# Shaping a nanobody against the copper chaperone PCu(A)C

A methionine on a strand of PCu(A)C, a copper chaperone from an unclassified Leucobacter, offers a binder two things at once: a hydrophobic side chain to cover and a backbone to pair with. The starting nanobody uses both.

Target sequence: MLHLEHGWVRAGRDDVTGFFGTLHNSSGLEITVRGGRSPAANAVELHDIIQQHDGRKQMTQLANGITIPAQGSITLAPGGLHGMLIGLDHRLNDGERVQIALETNTAHVELTLTARRRPPTTSL

Starting nanobody: QVQLVESGGGLVQPGGSLRLSCAASGFTFSILFMGWYRQAPGKQRELVARFFSEGMTLYADSVKGRFTISGDNAKNTVYLQMNSLKPEDTAVYYCNAGAPISPRRRRYEDYWGQGTQVTVSS

Co-folded model of the target and the binder:
């Protein structure tokens, strides 16, 4: 079973925005997240940030998805591994609720995230 | 009427380079992104690179470090510099653009060019 801790979507963007948080796999089986769907956008994609030889950072689409070990977790964060909503229906307001269904190798996982201009307060 | 016109394909030896161009015209609303997909015989079309009009770039794992996408929003044109080409890069390369069809919604439709052949062979 996957659940998202400290999940949020970046508010205030017009067409494309990121979503973040820590995915916990509390099951005894490895889970692979391949992508997702959302009523708020045309597409949900999983991206990573790669540093090039010349020092520039570029996004890479994770066509094979993200694998989370049994009893493990993975963090989606600005500047690294993250989710993307592409083709937003409208600009997301601070506090607005956004539904995202993750597509996995086992089952759909329904998430409700809150749009925020800043990351939510978290325990380090 | 919407058009995506690709150019720059051809035959090249392994290790060589090619530069693809795609010019978009006839779009009523601002293009959200432009990019390249490719399709080899018997395979599904796959993403190569995407340039978002806000400046972000996205690459497939198989081409990172070898291909560079860039865009000129003033000309609605995207370029793909393809270096260190390998036989497995052989495919028809399709220009793609995402653009809204309505002033009220920021959702996009995909538009496709006719494709340009890239062949990497000795």
């Amino acid at each position: 079973m996957l659940h998202l801790e400290h999940g949020w979507v970046r508010a205030g963007r017009d067409d494309v925005t990121g979503f973040f948080g820590t995915l916990h796999n509390s099951s005894g089986l490895e889970i692979t997240v391949r992508g997702g769907r959302s009523p708020a956008a045309n597409a949900v994609e999983l991206h990573d940030i790669i540093q090039q030889h010349d020092g520039r950072k570029q996004m890479t689409q994770l066509a094979n998805g993200i694998t989370i070990p049994a009893q493990g977790s993975i963090t989606l964060a600005p500047g690294g591994l993250h989710g993307m909503l592409i083709g937003l229906d409208h600009r997301l307001n601070d506090g607005e609720r956004v539904q995202i269904a993750l597509e996995t190798n086992t089952a759909h996982v329904e998430l409700t995230l809150t749009a925020r201009r800043r990351p939510p307060t978290t325990s380090l | 009427q919407v058009q995506l016109v690709e150019s720059g394909g051809g035959l090249v030896q392994p290790g060589g380079s090619l530069r693809l161009s795609c010019a978009a015209s006839g779009f009523t609303f601002s293009i959200l992104f432009m990019g390249w997909y490719r399709q080899a015989p018997g395979k599904q079309r796959e993403l190569v690179a995407r340039f978002f009009s806000e400046g972000m770039t996205l690459y497939a794992d198989s081409v990172k470090g070898r291909f560079t996408i860039s865009g000129d929003n003033a000309k609605n044109t995207v370029y793909l510099q393809m270096n260190s080409l390998k036989p497995e890069d052989t495919a028809v390369y399709y220009c793609n653009a995402g653009a809204p069809i309505s002033p009220r919604r920021r959702r996009y439709e995909d538009y496709w060019g006719q494709g340009t052949q890239v062949t990497v062979s000795s």

That methionine, target Met59, meets the nanobody's CDR2 loop, while CDR3 lies near target Asn42 and Asp89. Numbering is sequential along each chain and follows no antibody scheme. All structures and binding changes here are computed rather than measured.

Each step makes substitutions in the incumbent, the best nanobody so far.

## 1. Leu32 to Gly and Leu58 to Thr

Leu32 in CDR1 touches target Asp15, and Leu58 in CDR2 nestles among target His47, Met59, Thr60 and Gln61. Together, the substitutions make predicted binding far worse. No reliable pose emerges. Lost hydrophobic bulk is a plausible cause, though neither change can be singled out.

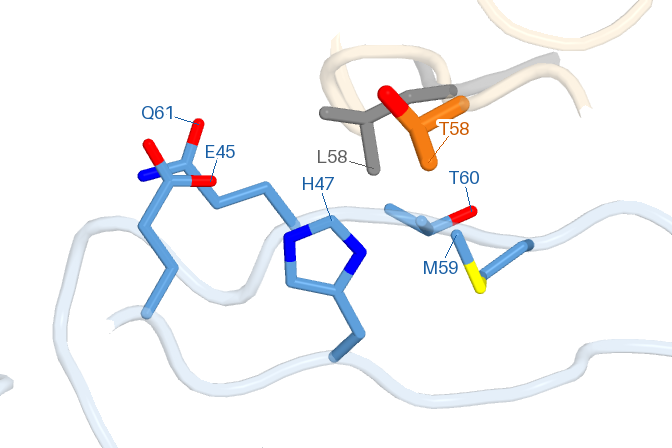
Leu58 to Thr, with the old side chain gray, the new one orange, and target residues, including His47 and Met59, blue. Throughout, dashed lines are the polar contacts of just the one model drawn; only those that persist from model to model count as bonds in the text.

## 2. Thr57 to Pro

Thr57 in CDR2 shares a backbone hydrogen bond with target Met59. According to the prediction, the proline variant binds better, and it becomes the incumbent.

Pro57 only grazes Met59 and CDR3 gives up some contacts, but binder Met56 now reaches target Ile49, Lys57 and Gln58. Proline restricts the backbone, so it may help by positioning its neighbor.

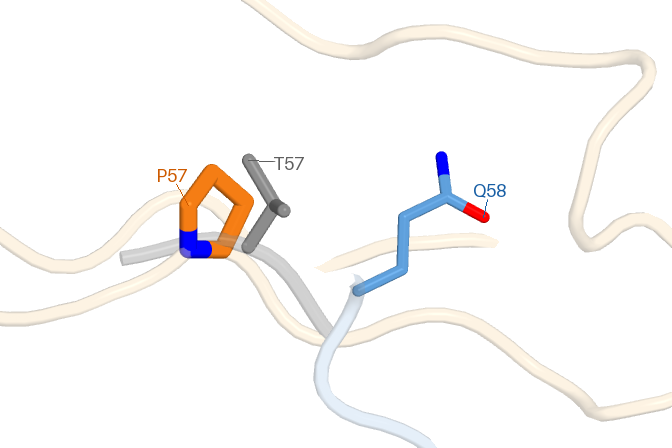
Thr57 to Pro beside target Gln58.

## 3. Arg50 to Glu and Leu58 to Gln

Arg50 in CDR2 forms a salt bridge with target Glu45, while Leu58 covers the patch around target Met59. My read on this pair is a probable large loss in affinity. The model cannot place the variant with confidence. Glu50 could repel the target's glutamate, and a polar Gln58 may suit the patch poorly.

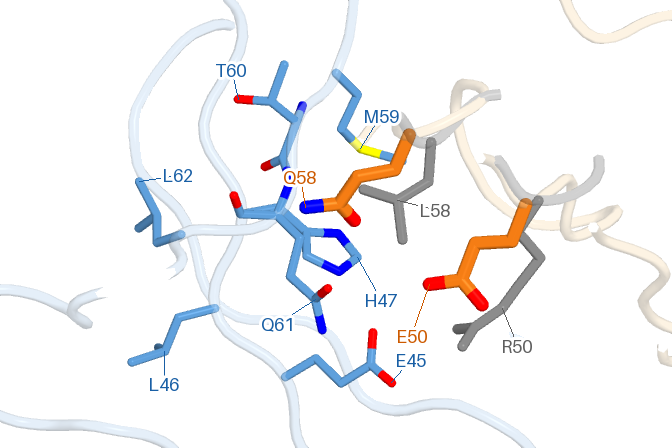
Arg50 to Glu and Leu58 to Gln, overlaid on the earlier pose near target Glu45, His47 and Met59.

## 4. Phe52 to Leu

Phe52 in CDR2 rests against target Val16, Met59 and Ile86. All told, the leucine variant is expected to bind much more weakly. Leu52 keeps only a faint touch on Met59. Although still hydrophobic, it seems too small to span the surface that the ring covers.

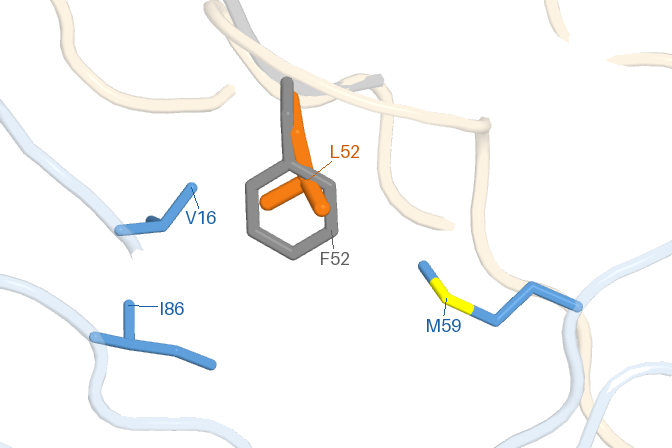
Phe52 to Leu among target Val16, Met59 and Ile86.

## 5. Pro57 to Ile

Pro57 makes only glancing contact with target Met59. Relative to the incumbent, modelled binding deteriorates with isoleucine. Ile57 touches just as little, and binder Met56 loses target Ile49, Lys57 and Gln58. This supports the idea that proline acts through the shape of the loop.

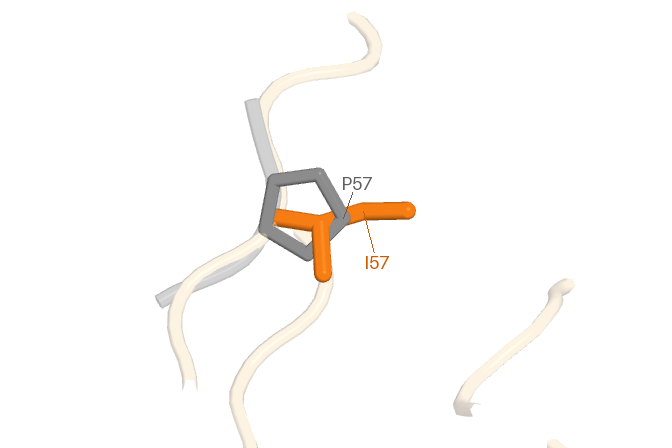
Pro57 to Ile, with no target residue near enough to draw.

## 6. Tyr108 to His

Tyr108 in CDR3 lies against target Asn42, Ile86 and Gly87, with a backbone hydrogen bond to Asn42. The calculation suggests much poorer binding with histidine.

His108 still engages Asn42 but leaves Ile86 and Gly87, and binder Arg107 loses its bonds to target Pro39 and Asp89. The smaller ring probably anchors the loop less well.

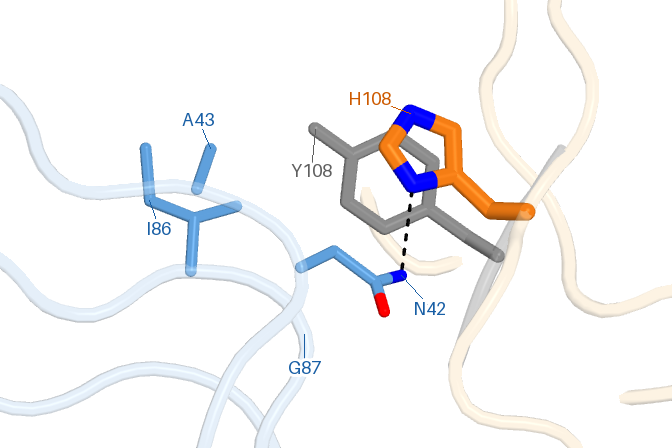
Tyr108 to His near target Asn42, Ile86 and Gly87.

## 7. Arg107 to Leu and Tyr108 to Ser

Arg107 bonds to the backbone of target Pro39, touches Ala41 and Asn42, and pairs with Asp89. Tyr108 covers target Asn42, Ile86 and Gly87. Replacing both makes the nanobody bind far worse in the model, which finds no dependable pose. Losing the ring may be enough, given step 6, but this pair cannot separate the effects.

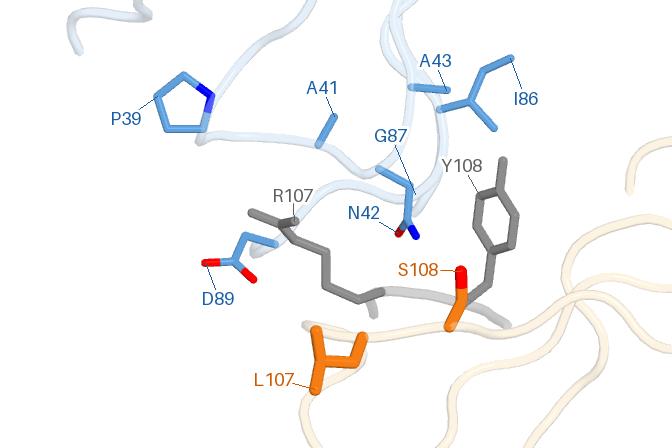
Arg107 to Leu and Tyr108 to Ser, overlaid on the earlier pose near target Asn42, Ile86 and Asp89.

## 8. Leu32 to Ile and Tyr59 to Phe

Leu32 touches target Asp15. Binder Tyr59, in CDR2, leans on target Gln58 and pairs with the backbone of Met59 and Gln61. The prediction has this variant binding better than the incumbent, so both substitutions join Pro57.

The new residues keep the same contacts, and binder Glu54 now touches target Arg13. The tyrosine hydroxyl appears dispensable, but the contacts do not reveal which change helps.

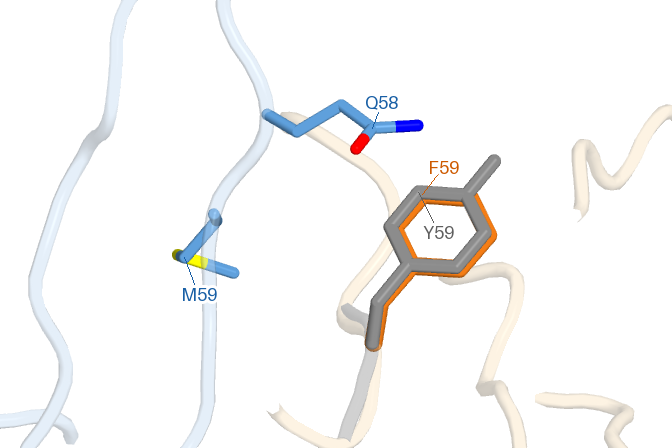
Tyr59 to Phe beside target Gln58 and Met59.

## 9. Ile32 to Tyr

Ile32 sits against target Asp15. Tyrosine here probably means a large loss in predicted affinity. The pose becomes uncertain, perhaps because a space that accepts leucine or isoleucine cannot hold a long aromatic side chain.

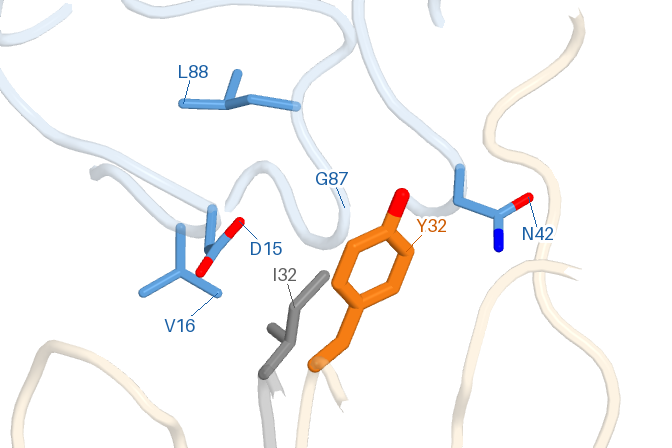
Ile32 to Tyr near target Asp15, Val16 and Gly87.

## 10. Glu54 to Tyr

Glu54 in CDR2 touches target Arg13 and hydrogen-bonds to the backbone of Asp14 and Asp15, close to their negative charges. On balance, the tyrosine variant is predicted to bind about as well, and the incumbent stays.

Tyr54 settles against target Val16. Binder Arg106 gains a salt bridge to target Asp14, while binder Ser53 loses its bond to Asp15. New contacts and reduced repulsion may offset the lost hydrogen bonds.

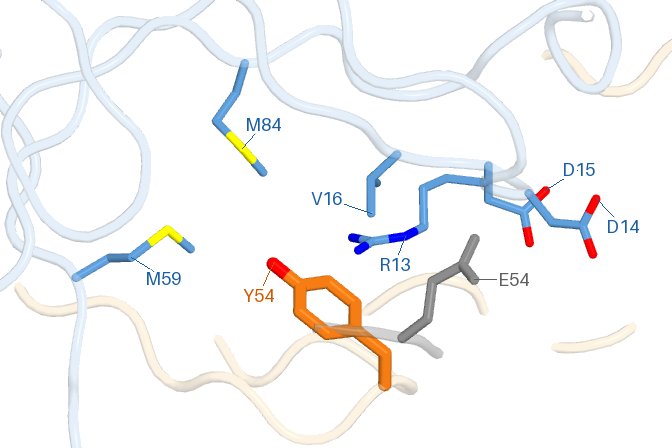
Glu54 to Tyr near target Arg13, Asp14, Asp15 and Val16.

## 11. Tyr108 to Trp

Tyr108 spans target Asn42, Ile86 and Gly87. Compared with the incumbent, computed binding declines with tryptophan. Trp108 still touches Asn42 and Ile86 but lacks the Gly87 contact and the backbone hydrogen bond. Since a smaller ring also fares poorly, fit seems to matter more than size alone.

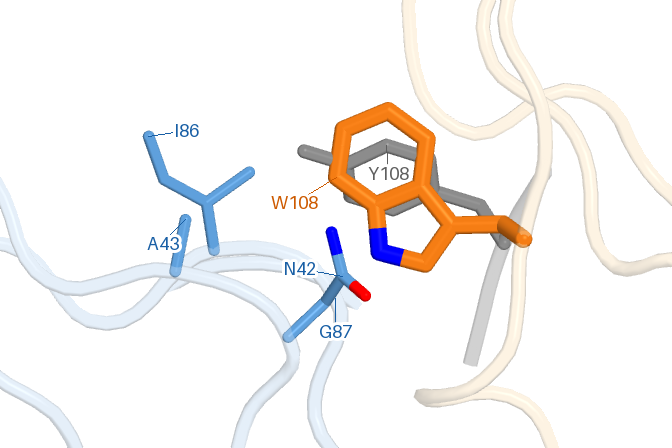
Tyr108 to Trp near target Asn42, Ile86 and Gly87.

## 12. Phe33 to Ile and Arg105 to Tyr

In the incumbent, Phe33 in CDR1 contacts target Ile86, and Arg105 in CDR3 forms a salt bridge with target Asp89. Modelling the pair suggests far poorer binding. Without a trustworthy pose, the cause could be the missing ring, the missing charge or both.

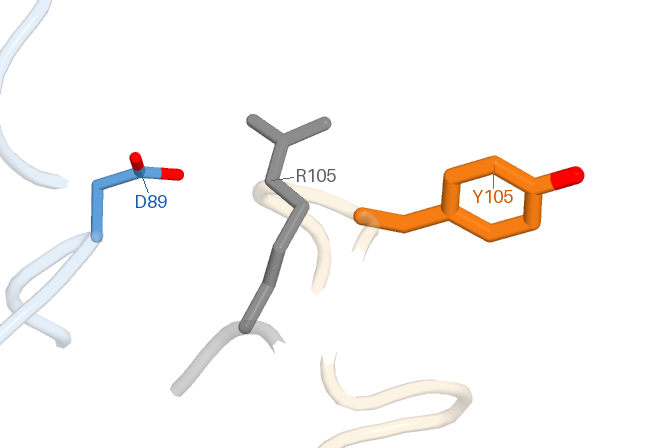
Arg105 to Tyr, overlaid on the earlier pose beside target Asp89.

## 13. Glu54 to Asp

Glu54 reaches target Arg13 and the backbone of Asp14 and Asp15. Aspartate makes predicted binding worse. Asp54 holds no lasting contact, and binder Ser53 loses its bond to target Asp15. The shorter acid likely keeps an unwelcome charge while offering neither glutamate's hydrogen bonds nor tyrosine's packing.

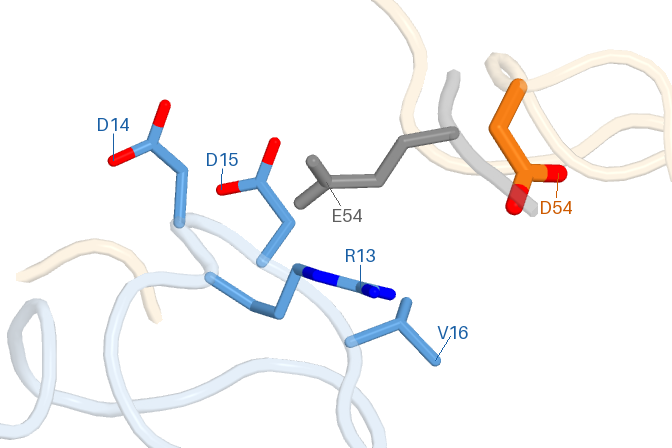
Glu54 to Asp near target Arg13, Asp14 and Asp15.

## 14. Leu58 to Tyr

Leu58 lies among target His47, Met59, Thr60 and Gln61. According to the model, the tyrosine variant binds far worse than the incumbent. No convincing arrangement of the complex appears. The ring may be too bulky to let the neighboring backbones pair.

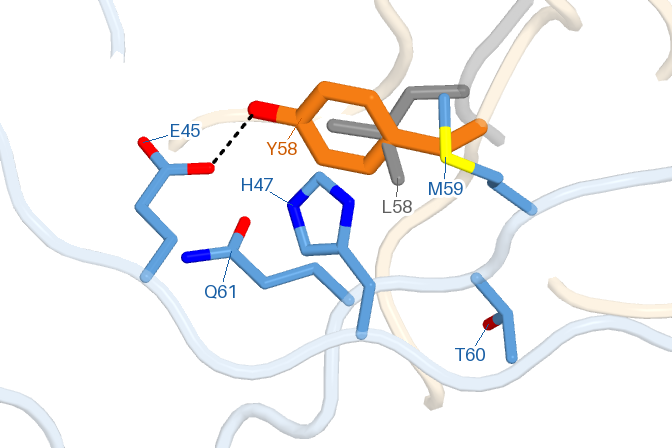
Leu58 to Tyr near target His47, Met59 and Gln61.

## 15. Arg50 to Ala and Ser53 to Lys

In CDR2, Arg50 pairs with target Glu45, and Ser53 hydrogen-bonds to target Asp15. I read the prediction as a large loss in affinity. The pose is unresolved. As in step 3, removing the salt bridge is a suspect, but a long lysine could also crowd the interface.

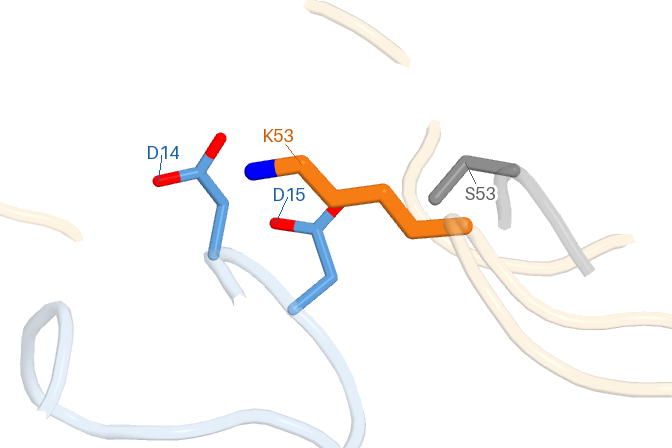
Ser53 to Lys, overlaid on the earlier pose near target Asp14 and Asp15.

## 16. Leu58 to Ile

Leu58, against target His47, Met59, Thr60 and Gln61, is exchanged for its isomer. All told, the variant is computed to bind much more weakly.

Ile58 touches the same residues, but binder Phe52 loses target Met59 and binder Glu54 loses target Arg13. Branching nearer the backbone may shift CDR2, although the contacts only partly explain so large a drop.

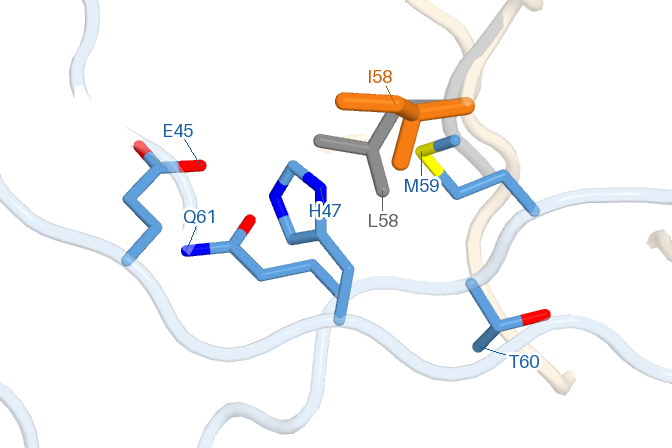
Leu58 to Ile near target His47, Met59 and Gln61.

## 17. Arg107 to Ser

In the incumbent, Arg107 bonds to the backbone of target Pro39 and Ala41 and touches Asn42. With serine, predicted binding improves, and the substitution is kept.

Ser107 merely brushes Asn42, but binder Arg106 now holds target Pro39 and Ala41. Binder Arg104 and Arg105 gain salt bridges to target Asp89 and Asp15, respectively, and Glu54 bonds to the backbone of target Val16. A small residue may free CDR3 to place its other arginines better.

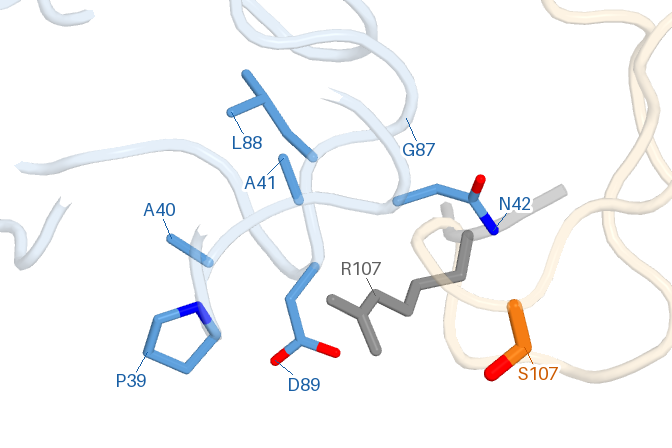
Arg107 to Ser near target Pro39, Ala41, Asn42 and Asp89.

## What this target wants

The best design carries Leu32 to Ile, Thr57 to Pro, Tyr59 to Phe and Arg107 to Ser, and is predicted to bind far better than the start.

Final nanobody: QVQLVESGGGLVQPGGSLRLSCAASGFTFSIIFMGWYRQAPGKQRELVARFFSEGMPLFADSVKGRFTISGDNAKNTVYLQMNSLKPEDTAVYYCNAGAPISPRRRSYEDYWGQGTQVTVSS

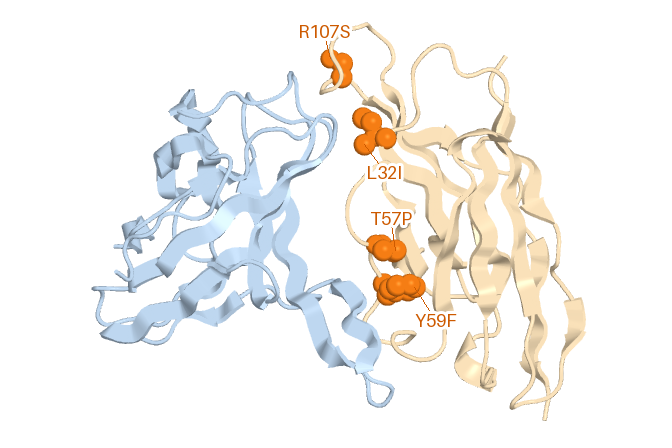
The final complex, with the target pale blue, the nanobody pale orange and the substituted side chains as orange spheres.

The predictions favor a closely fitted hydrophobic center around target Met59: leucine at binder position 58, phenylalanine at 52, and backbone pairing from an aromatic residue at 59. Proline at 57 appears to position binder Met56. Nearby, they favor a medium aliphatic side chain at 32 and tyrosine at 108, which shares target Ile86 with binder Phe33.

Around this center, the target's acidic residues meet binder Arg50, Arg104 and Arg105, although none of these arginines is tested alone. Position 54 accepts glutamate or tyrosine, both long enough to reach the target, and 107 does better with serine than arginine.

The predictions argue against replacing Leu58, shrinking Phe52, resizing the ring at 108, or placing tyrosine at 32 or aspartate at 54. Even a conservative substitution can be costly at the center, while a residue that hardly meets the target may help by arranging its neighbors.